Scientist: The target is an acyl-CoA thioester hydrolase from Piscibacillus, possibly just one domain of it. Its sequence is: MMIPLDFSIQVKEEWVDYNQHMNDAVYAKVFSQAGYEMMLGLGISREKLEQHEYTYFTLETHLCYLKEALLGEVLHLEWQLIDYDSKRLHVFLKMMNANGEPIATSEQMIIGVDSRTRKSAPFPEEFLSLIEQAWSEHQHMIKPEQVGKVIGIKRQK

The starting design is a 65-residue minibinder: SRRPDYRIRLEQLEGDRYRARVRSDADPDEVARLADRLNEILRRSPGEDALEEVFEYLREYFARR

The predicted pose of the binder on its target:
């Protein structure tokens, strides 16, 4: 069962440049923390990872910057499971401002790893069951527009 | 008998600390007790250790509901 939990964080002075705008690298830092919080929200805790001698790595991240974030703004993080298989998660994270507007997105591929061999390995059954519970809720949600987006200049003919 | 709707927000503070806010249409006294319990956990430990403990507490809390 997923926990009804979200996170907020205020844009700090050390996060902004001389234009008072949050630095683009800080977006990635905030999304990295949100990814940890997502795994925890799935029920995949650090303690359970250690018990299973299992861990996970982020293989890919695609970031889109939609709006600036200014000093003092309160940001909220949301996530959605897009797809999964026996050892991978495809997830989408969204950063929102106080007005509910999306300001940035992070599409990620995450892979499970056996900690002893350091090779990819199927999710332990307990984790797969938790992922399936999240999927039962998320599989019917509309995929965000940014899913599968590639960098490129789109030209009309 | 609709289950109460809960929204729990963890606000990041200075020094790797968090504060919990709980909003729900459940019994106000129960909501206040839940918030007090979460914030007690968050005061004891900083960072990820506190978050791990909060999630474990909430998982048990909602399993009984």
């Amino acid at each position: 069962m997923m926990i009804p939990l979200d996170f907020s964080i205020q844009v700090k002075e050390e996060w902004v440049d001389y234009n008072q705008h949050m630095n683009d690298a800080v977006y990635a830092k905030v999304f990295s923390q949100a990814g940890y919080e997502m795994m925890l929200g799935l029920g995949i805790s650090r303690e359970k990872l250690e018990q299973h001698e299992y861990t996970y790595f982020t293989l890919e991240t695609h970031l889109c910057y939609l709006k600036e974030a200014l000093l003092g703004e309160v940001l909220h993080l949301e996530w959605q499971l897009i797809d999964y298989d026996s050892k991978r998660l495809h997830v989408f994270l969204k950063m929102m401002n106080a007005n509910g507007e999306p300001i940035a997105t992070s599409e990620q591929m995450i892979i499970g790893v056996d900690s002893r061999t350091r090779k990819s390995a199927p999710f332990p059954e307990e984790f797969l069951s938790l992922i399936e519970q999240a999927w039962s809720e998320h599989q019917h949600m509309i995929k965000p527009e940014q899913v599968g987006k590639v960098i490129g200049i789109k030209r009309q003919k | 008998s609709r289950r109460p709707d809960y929204r729990i927000r963890l606000e990041q503070l200075e020094g790797d600390r968090y504060r919990a806010r709980v909003r729900s249409d459940a019994d106000p006294d129960e909501v206040a007790r839940l918030a007090d319990r979460l914030n007690e956990i968050l005061r004891r430990s900083p960072g990820e250790d506190a978050l791990e403990e909060v999630f474990e507490y909430l998982r048990e809390y909602f399993a009984r509901r």

Where does it sit?

Colleague: Along a strand near the target's N-terminus and against a neighboring helix. Every structure and outcome here is computed by structure prediction, with no binding measured.

The binder's first strand pairs with the target through backbone hydrogen bonds, from binder Ile8, Leu10 and Gln12 to target Pro4, Asp6 and Ser8. Its second helix covers a hydrophobic patch that includes target Ile3, Leu5, Phe7 and Leu40. Each round makes a mutation in the best design so far, the reference, and is judged against it.

Scientist: What does p.Gln12Arg do in the first strand?

Colleague: Predicted binding is much stronger, and this becomes the reference. Arginine keeps the backbone hydrogen bond to target Ser8 and the contact with Ile9, and also reaches Gln33. Binder Leu51 and Glu52 now meet target Leu40. The longer side chain probably helps by spanning the target's strand and helix.

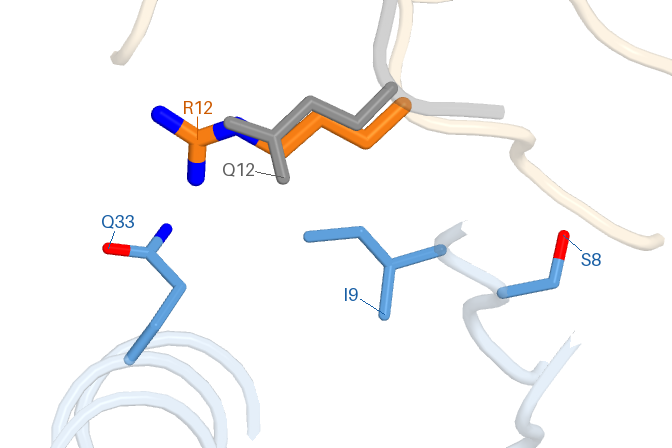
The p.Gln12Arg mutation, with the old side chain gray, the new one orange, and target Ser8, Ile9 and Gln33 blue. Throughout, dashed lines are the polar contacts of just the one model drawn; the discussion ignores those that don't recur across predictions.

Scientist: And p.Arg12Ser at the same position?

Colleague: That is computed to be strongly unfavorable. Serine retains the contacts with target Ser8 and Ile9 but falls short of Gln33, and binder Phe55 loses target Phe7. The backbone bond survives, which suggests that side-chain reach matters here.

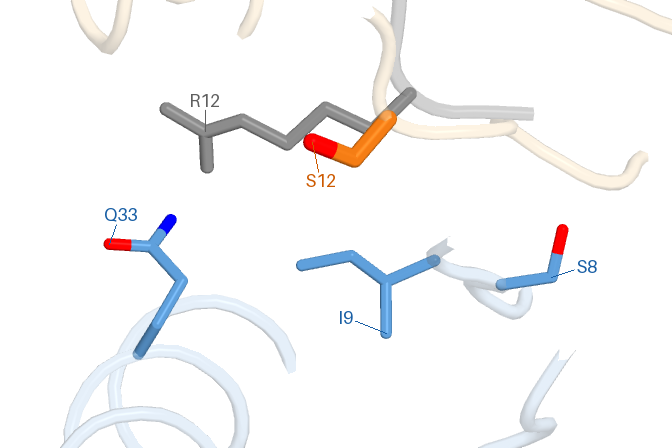
The p.Arg12Ser mutation beside target Ser8, Ile9 and Gln33.

Scientist: What about p.Arg7Ile, earlier in that strand?

Colleague: It is far inferior by the score. Binder Arg7 only grazes target Pro4 and Asp6, yet with isoleucine the binder cannot be placed reliably. Such slight contacts don't explain the loss.

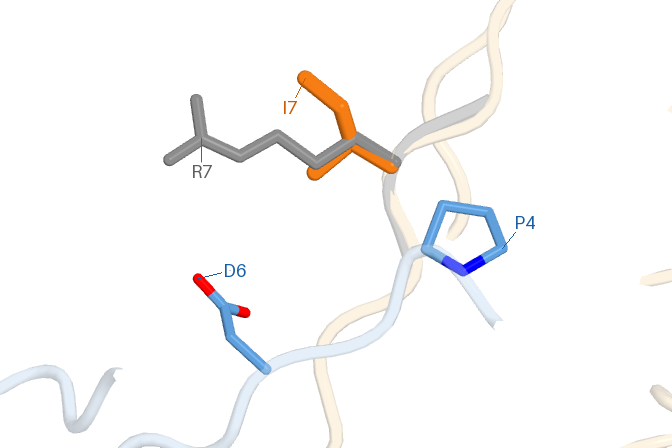
The p.Arg7Ile variant laid onto the reference pose, with target Pro4 and Asp6.

Scientist: How does p.Phe55Tyr fare in the second helix?

Colleague: Predicted binding is weaker. Either ring rests against target Ile3, Leu5, Phe7, Leu40 and Gly41, but with tyrosine, binder Leu51 loses target Leu40. The added hydroxyl probably suits this nonpolar patch poorly.

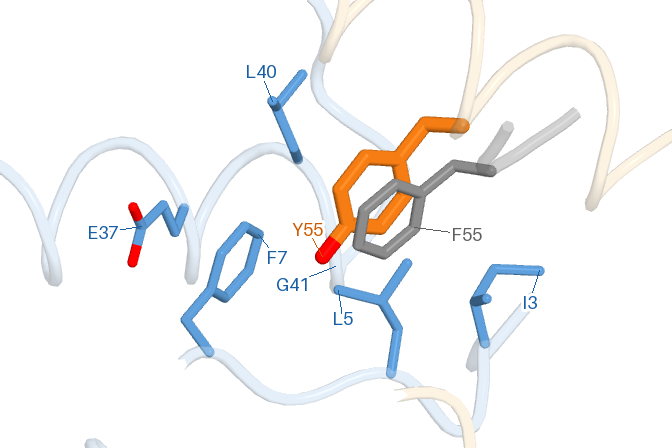
The p.Phe55Tyr mutation among target Ile3, Leu5, Phe7, Glu37, Leu40 and Gly41.

Scientist: And the opposite exchange in the first strand, p.Tyr6Phe?

Colleague: It is computed to be about neutral, so the reference stays. Both rings merely brush target Pro4, so the hydroxyl seems to matter little. A salt bridge appears between binder Arg12 and target Glu37, without a clear benefit.

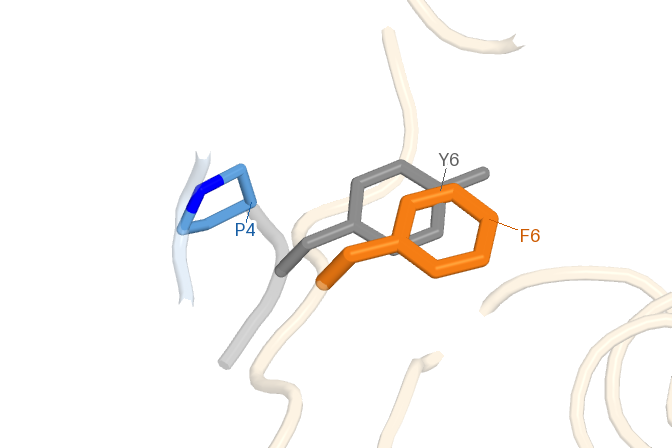
The p.Tyr6Phe mutation next to target Pro4.

Scientist: What happens with p.Phe62Met, near the end of the second helix?

Colleague: The variant is inferior by the score. Binder Phe62 lies against target Met1 and Pro4, whereas methionine keeps only Pro4. Binder Arg59 also comes close to the similarly charged target Lys48. Either the lost packing or the repulsion could contribute.

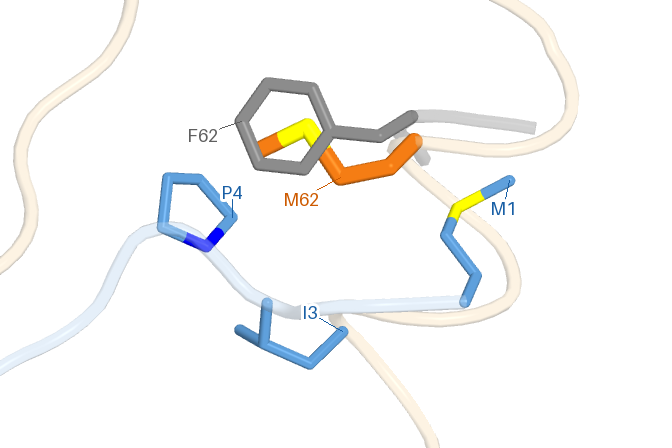
The p.Phe62Met mutation with target Met1, Ile3 and Pro4.

Scientist: What does the round with p.Glu11Phe show?

Colleague: Much weaker predicted binding. Binder Glu11, in the first strand, has only a marginal contact with target Ser8, but phenylalanine leaves the binder's placement uncertain. The contacts offer no clear cause.

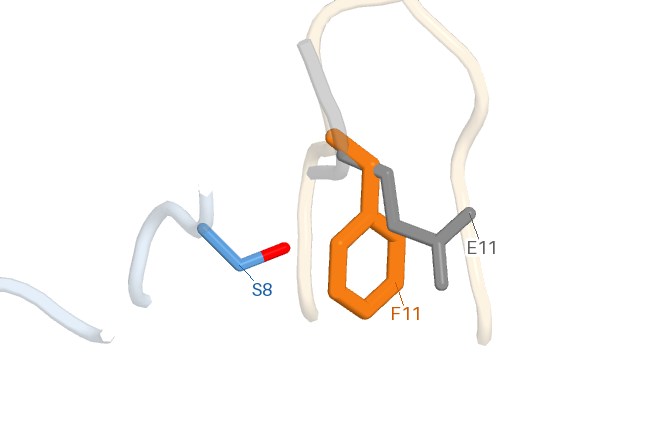
The p.Glu11Phe variant superimposed on the reference pose, near target Ser8.

Scientist: Back in the second helix, what about p.Phe55Glu?

Colleague: It is computed to be highly unfavorable, and no dependable binding arrangement emerges. The original ring covers the patch around target Leu5, Phe7 and Leu40. Glutamate would give up that packing and bury a charge, which is costly because a carboxylate must shed its water.

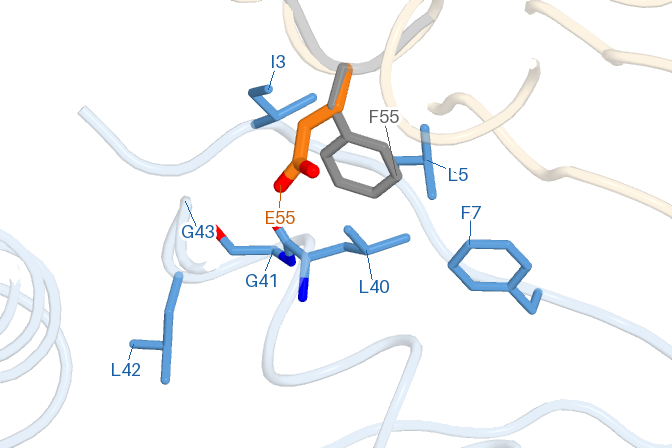
The p.Phe55Glu variant on the reference pose, with target Ile3, Leu5, Phe7 and Leu40 through Gly43.

Scientist: And p.Glu52Pro, a turn earlier?

Colleague: Predicted binding is far weaker. In the reference, binder Glu52 touches target Leu40 and Ser45 and hydrogen-bonds to the backbone of Arg46, though it sits near the like-charged Glu47. The proline variant has no trustworthy placement. Proline's side chain cannot make that bond, and it may also distort the helix.

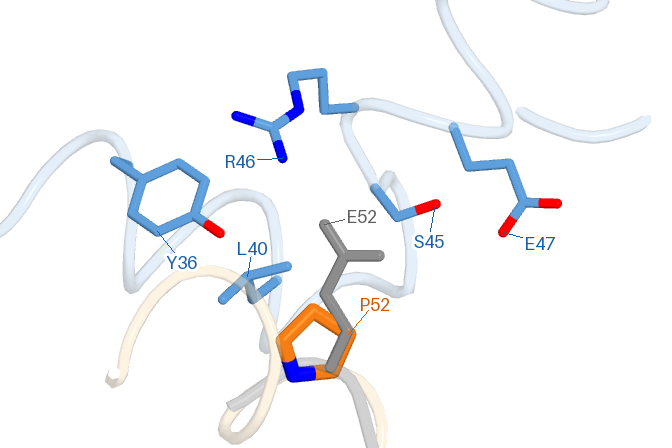
The p.Glu52Pro variant overlaid on the reference pose, with target Tyr36, Leu40, Ser45, Arg46 and Glu47.

Scientist: How does p.Arg12Asp compare?

Colleague: By the score it is far inferior, and the complex is uncertain. Aspartate is probably too short to reach target Gln33 as arginine does, and it would bring negative charge toward target Glu37. Glutamine, serine and aspartate all trail arginine, consistent with a preference for length and positive charge.

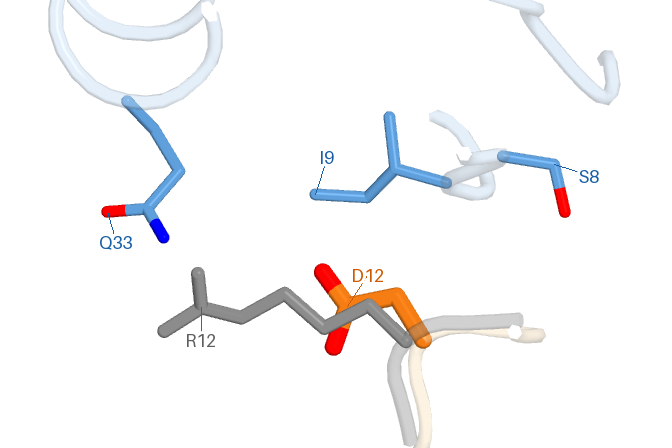
The p.Arg12Asp variant on the reference pose, beside target Ser8, Ile9 and Gln33.

Scientist: What does p.Tyr18Trp do in the second strand?

Colleague: It makes predicted binding much weaker. Binder Tyr18 leans on target Phe7 and hydrogen-bonds to Gln33. Tryptophan keeps the packing but loses the bond, and a new hydrogen bond from binder Glu48 to target Tyr36 doesn't compensate. The position seems to suit tyrosine's hydroxyl, its smaller ring, or both.

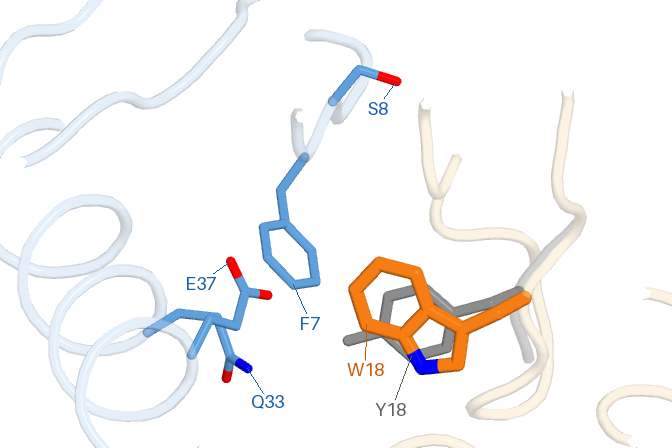
The p.Tyr18Trp mutation with target Phe7, Ser8, Gln33 and Glu37.

Scientist: What about p.Phe55Asp?

Colleague: That is computed to be very unfavorable, with no reliable fit to the target. Like glutamate, aspartate would put a charge where the ring meets target Ile3, Leu5, Phe7 and Leu40. Together with tyrosine's milder loss, this suggests the patch tolerates polarity poorly and negative charge even less.

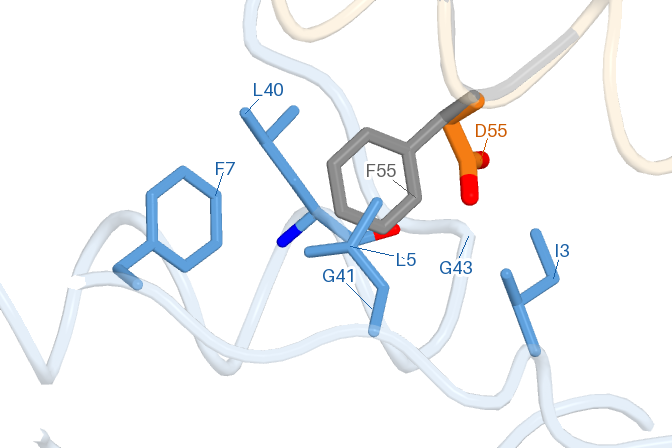
The p.Phe55Asp variant laid onto the reference pose, among target Ile3, Leu5, Phe7, Leu40, Gly41 and Gly43.

Scientist: And p.Leu10Thr in the first strand?

Colleague: It is far inferior by the score. Binder Leu10 pairs its backbone with target Asp6 and Ser8 while its side chain nestles against Leu5 and Phe7. With threonine, the prediction cannot settle on a placement. Threonine generally suits strands, so the likelier problem is the loss of hydrophobic bulk.

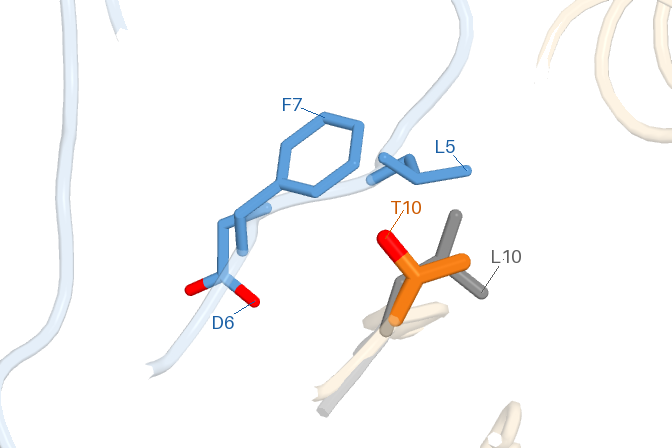
The p.Leu10Thr variant on the reference pose, with target Leu5, Asp6 and Phe7.

Scientist: What comes of p.Leu58Ile in the second helix?

Colleague: Weaker predicted binding. Leucine contacts target Ile3, while isoleucine only skims Leu5, and binder Phe62 loses target Pro4. Binder Ile8 gains target Ile3, and binder Arg12 forms a salt bridge with target Glu37, but these don't offset the loss. Branching closer to the backbone may fit this helical position less well.

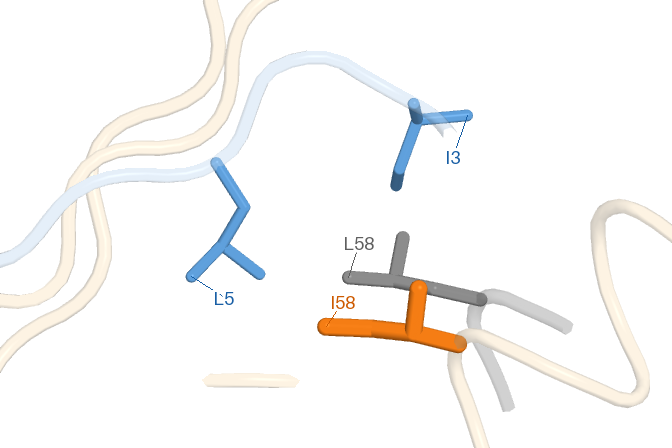
The p.Leu58Ile mutation beside target Ile3 and Leu5.

Scientist: How does p.Glu11Leu turn out?

Colleague: It is computed to be strongly unfavorable and leaves the binding arrangement in doubt. Both hydrophobic replacements of binder Glu11 therefore fare badly. Its faint contact with target Ser8 doesn't explain why, although the glutamate might support the binder's own fold.

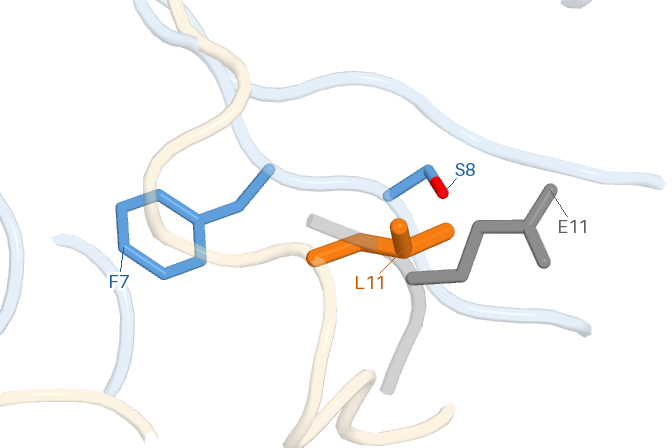
The p.Glu11Leu variant superimposed on the reference pose, near target Phe7 and Ser8.

Scientist: And p.Phe62Asp?

Colleague: Predicted binding is stronger, and this becomes the reference. The side chain trades target Met1 and Pro4 for Met2 and Ile3. Elsewhere, binder Ile8 gains target Ile3, while target Glu37 forms a salt bridge with binder Arg12 and packs against binder Tyr18. In exchange, binder Glu52 loses target Leu40 and its bond to the Arg46 backbone, and binder Leu58 loses target Ile3.

Since methionine is unfavorable here, removing the ring is not enough. A short, charged residue may let the interface settle differently, but no single new contact clearly accounts for the gain.

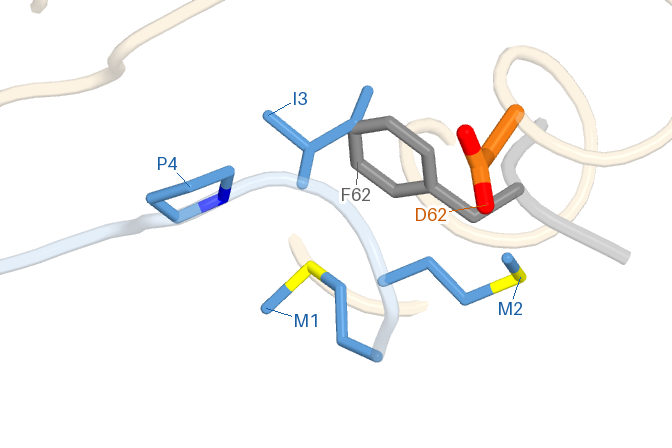
The p.Phe62Asp mutation with target Met1, Met2, Ile3 and Pro4.

Scientist: Which design is best overall?

Colleague: The one carrying p.Gln12Arg/p.Phe62Asp. Its predicted binding is much stronger than that of the start, and its interface is modelled with confidence. Its sequence is: SRRPDYRIRLERLEGDRYRARVRSDADPDEVARLADRLNEILRRSPGEDALEEVFEYLREYDARR

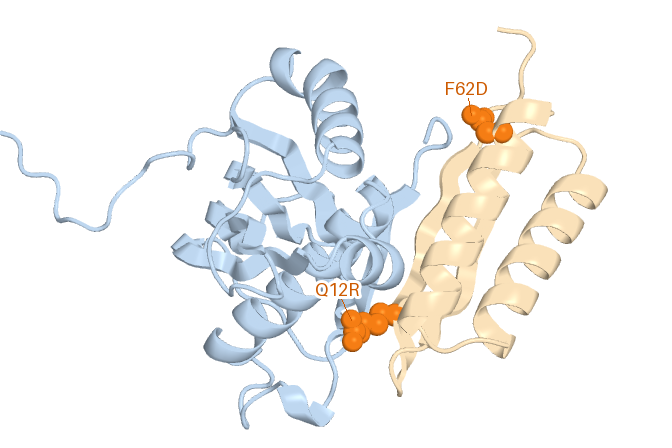
The whole final complex, with the target pale blue, the binder pale orange, and the side chains changed by p.Gln12Arg/p.Phe62Asp as orange spheres.

Scientist: So what does this target want from a binder?

Colleague: The predictions favor a paired strand backed by hydrophobic packing. Binder positions 8, 10 and 12 supply the backbone hydrogen bonds, while binder Leu10 and Phe55 put bulky nonpolar side chains on target Leu5 and Phe7. Beside that core, they favor a long, positive residue at binder position 12 and tyrosine at 18, both facing target Gln33 and Glu37. In the binder's second helix, leucine is preferred to isoleucine at 58, and aspartate to phenylalanine or methionine at 62.

They disfavor polar or acidic residues at binder position 55, threonine at 10, short side chains at 12, tryptophan at 18 and proline at 52. They also argue against hydrophobic replacements for binder Arg7 and Glu11, even though those residues hardly contact the target.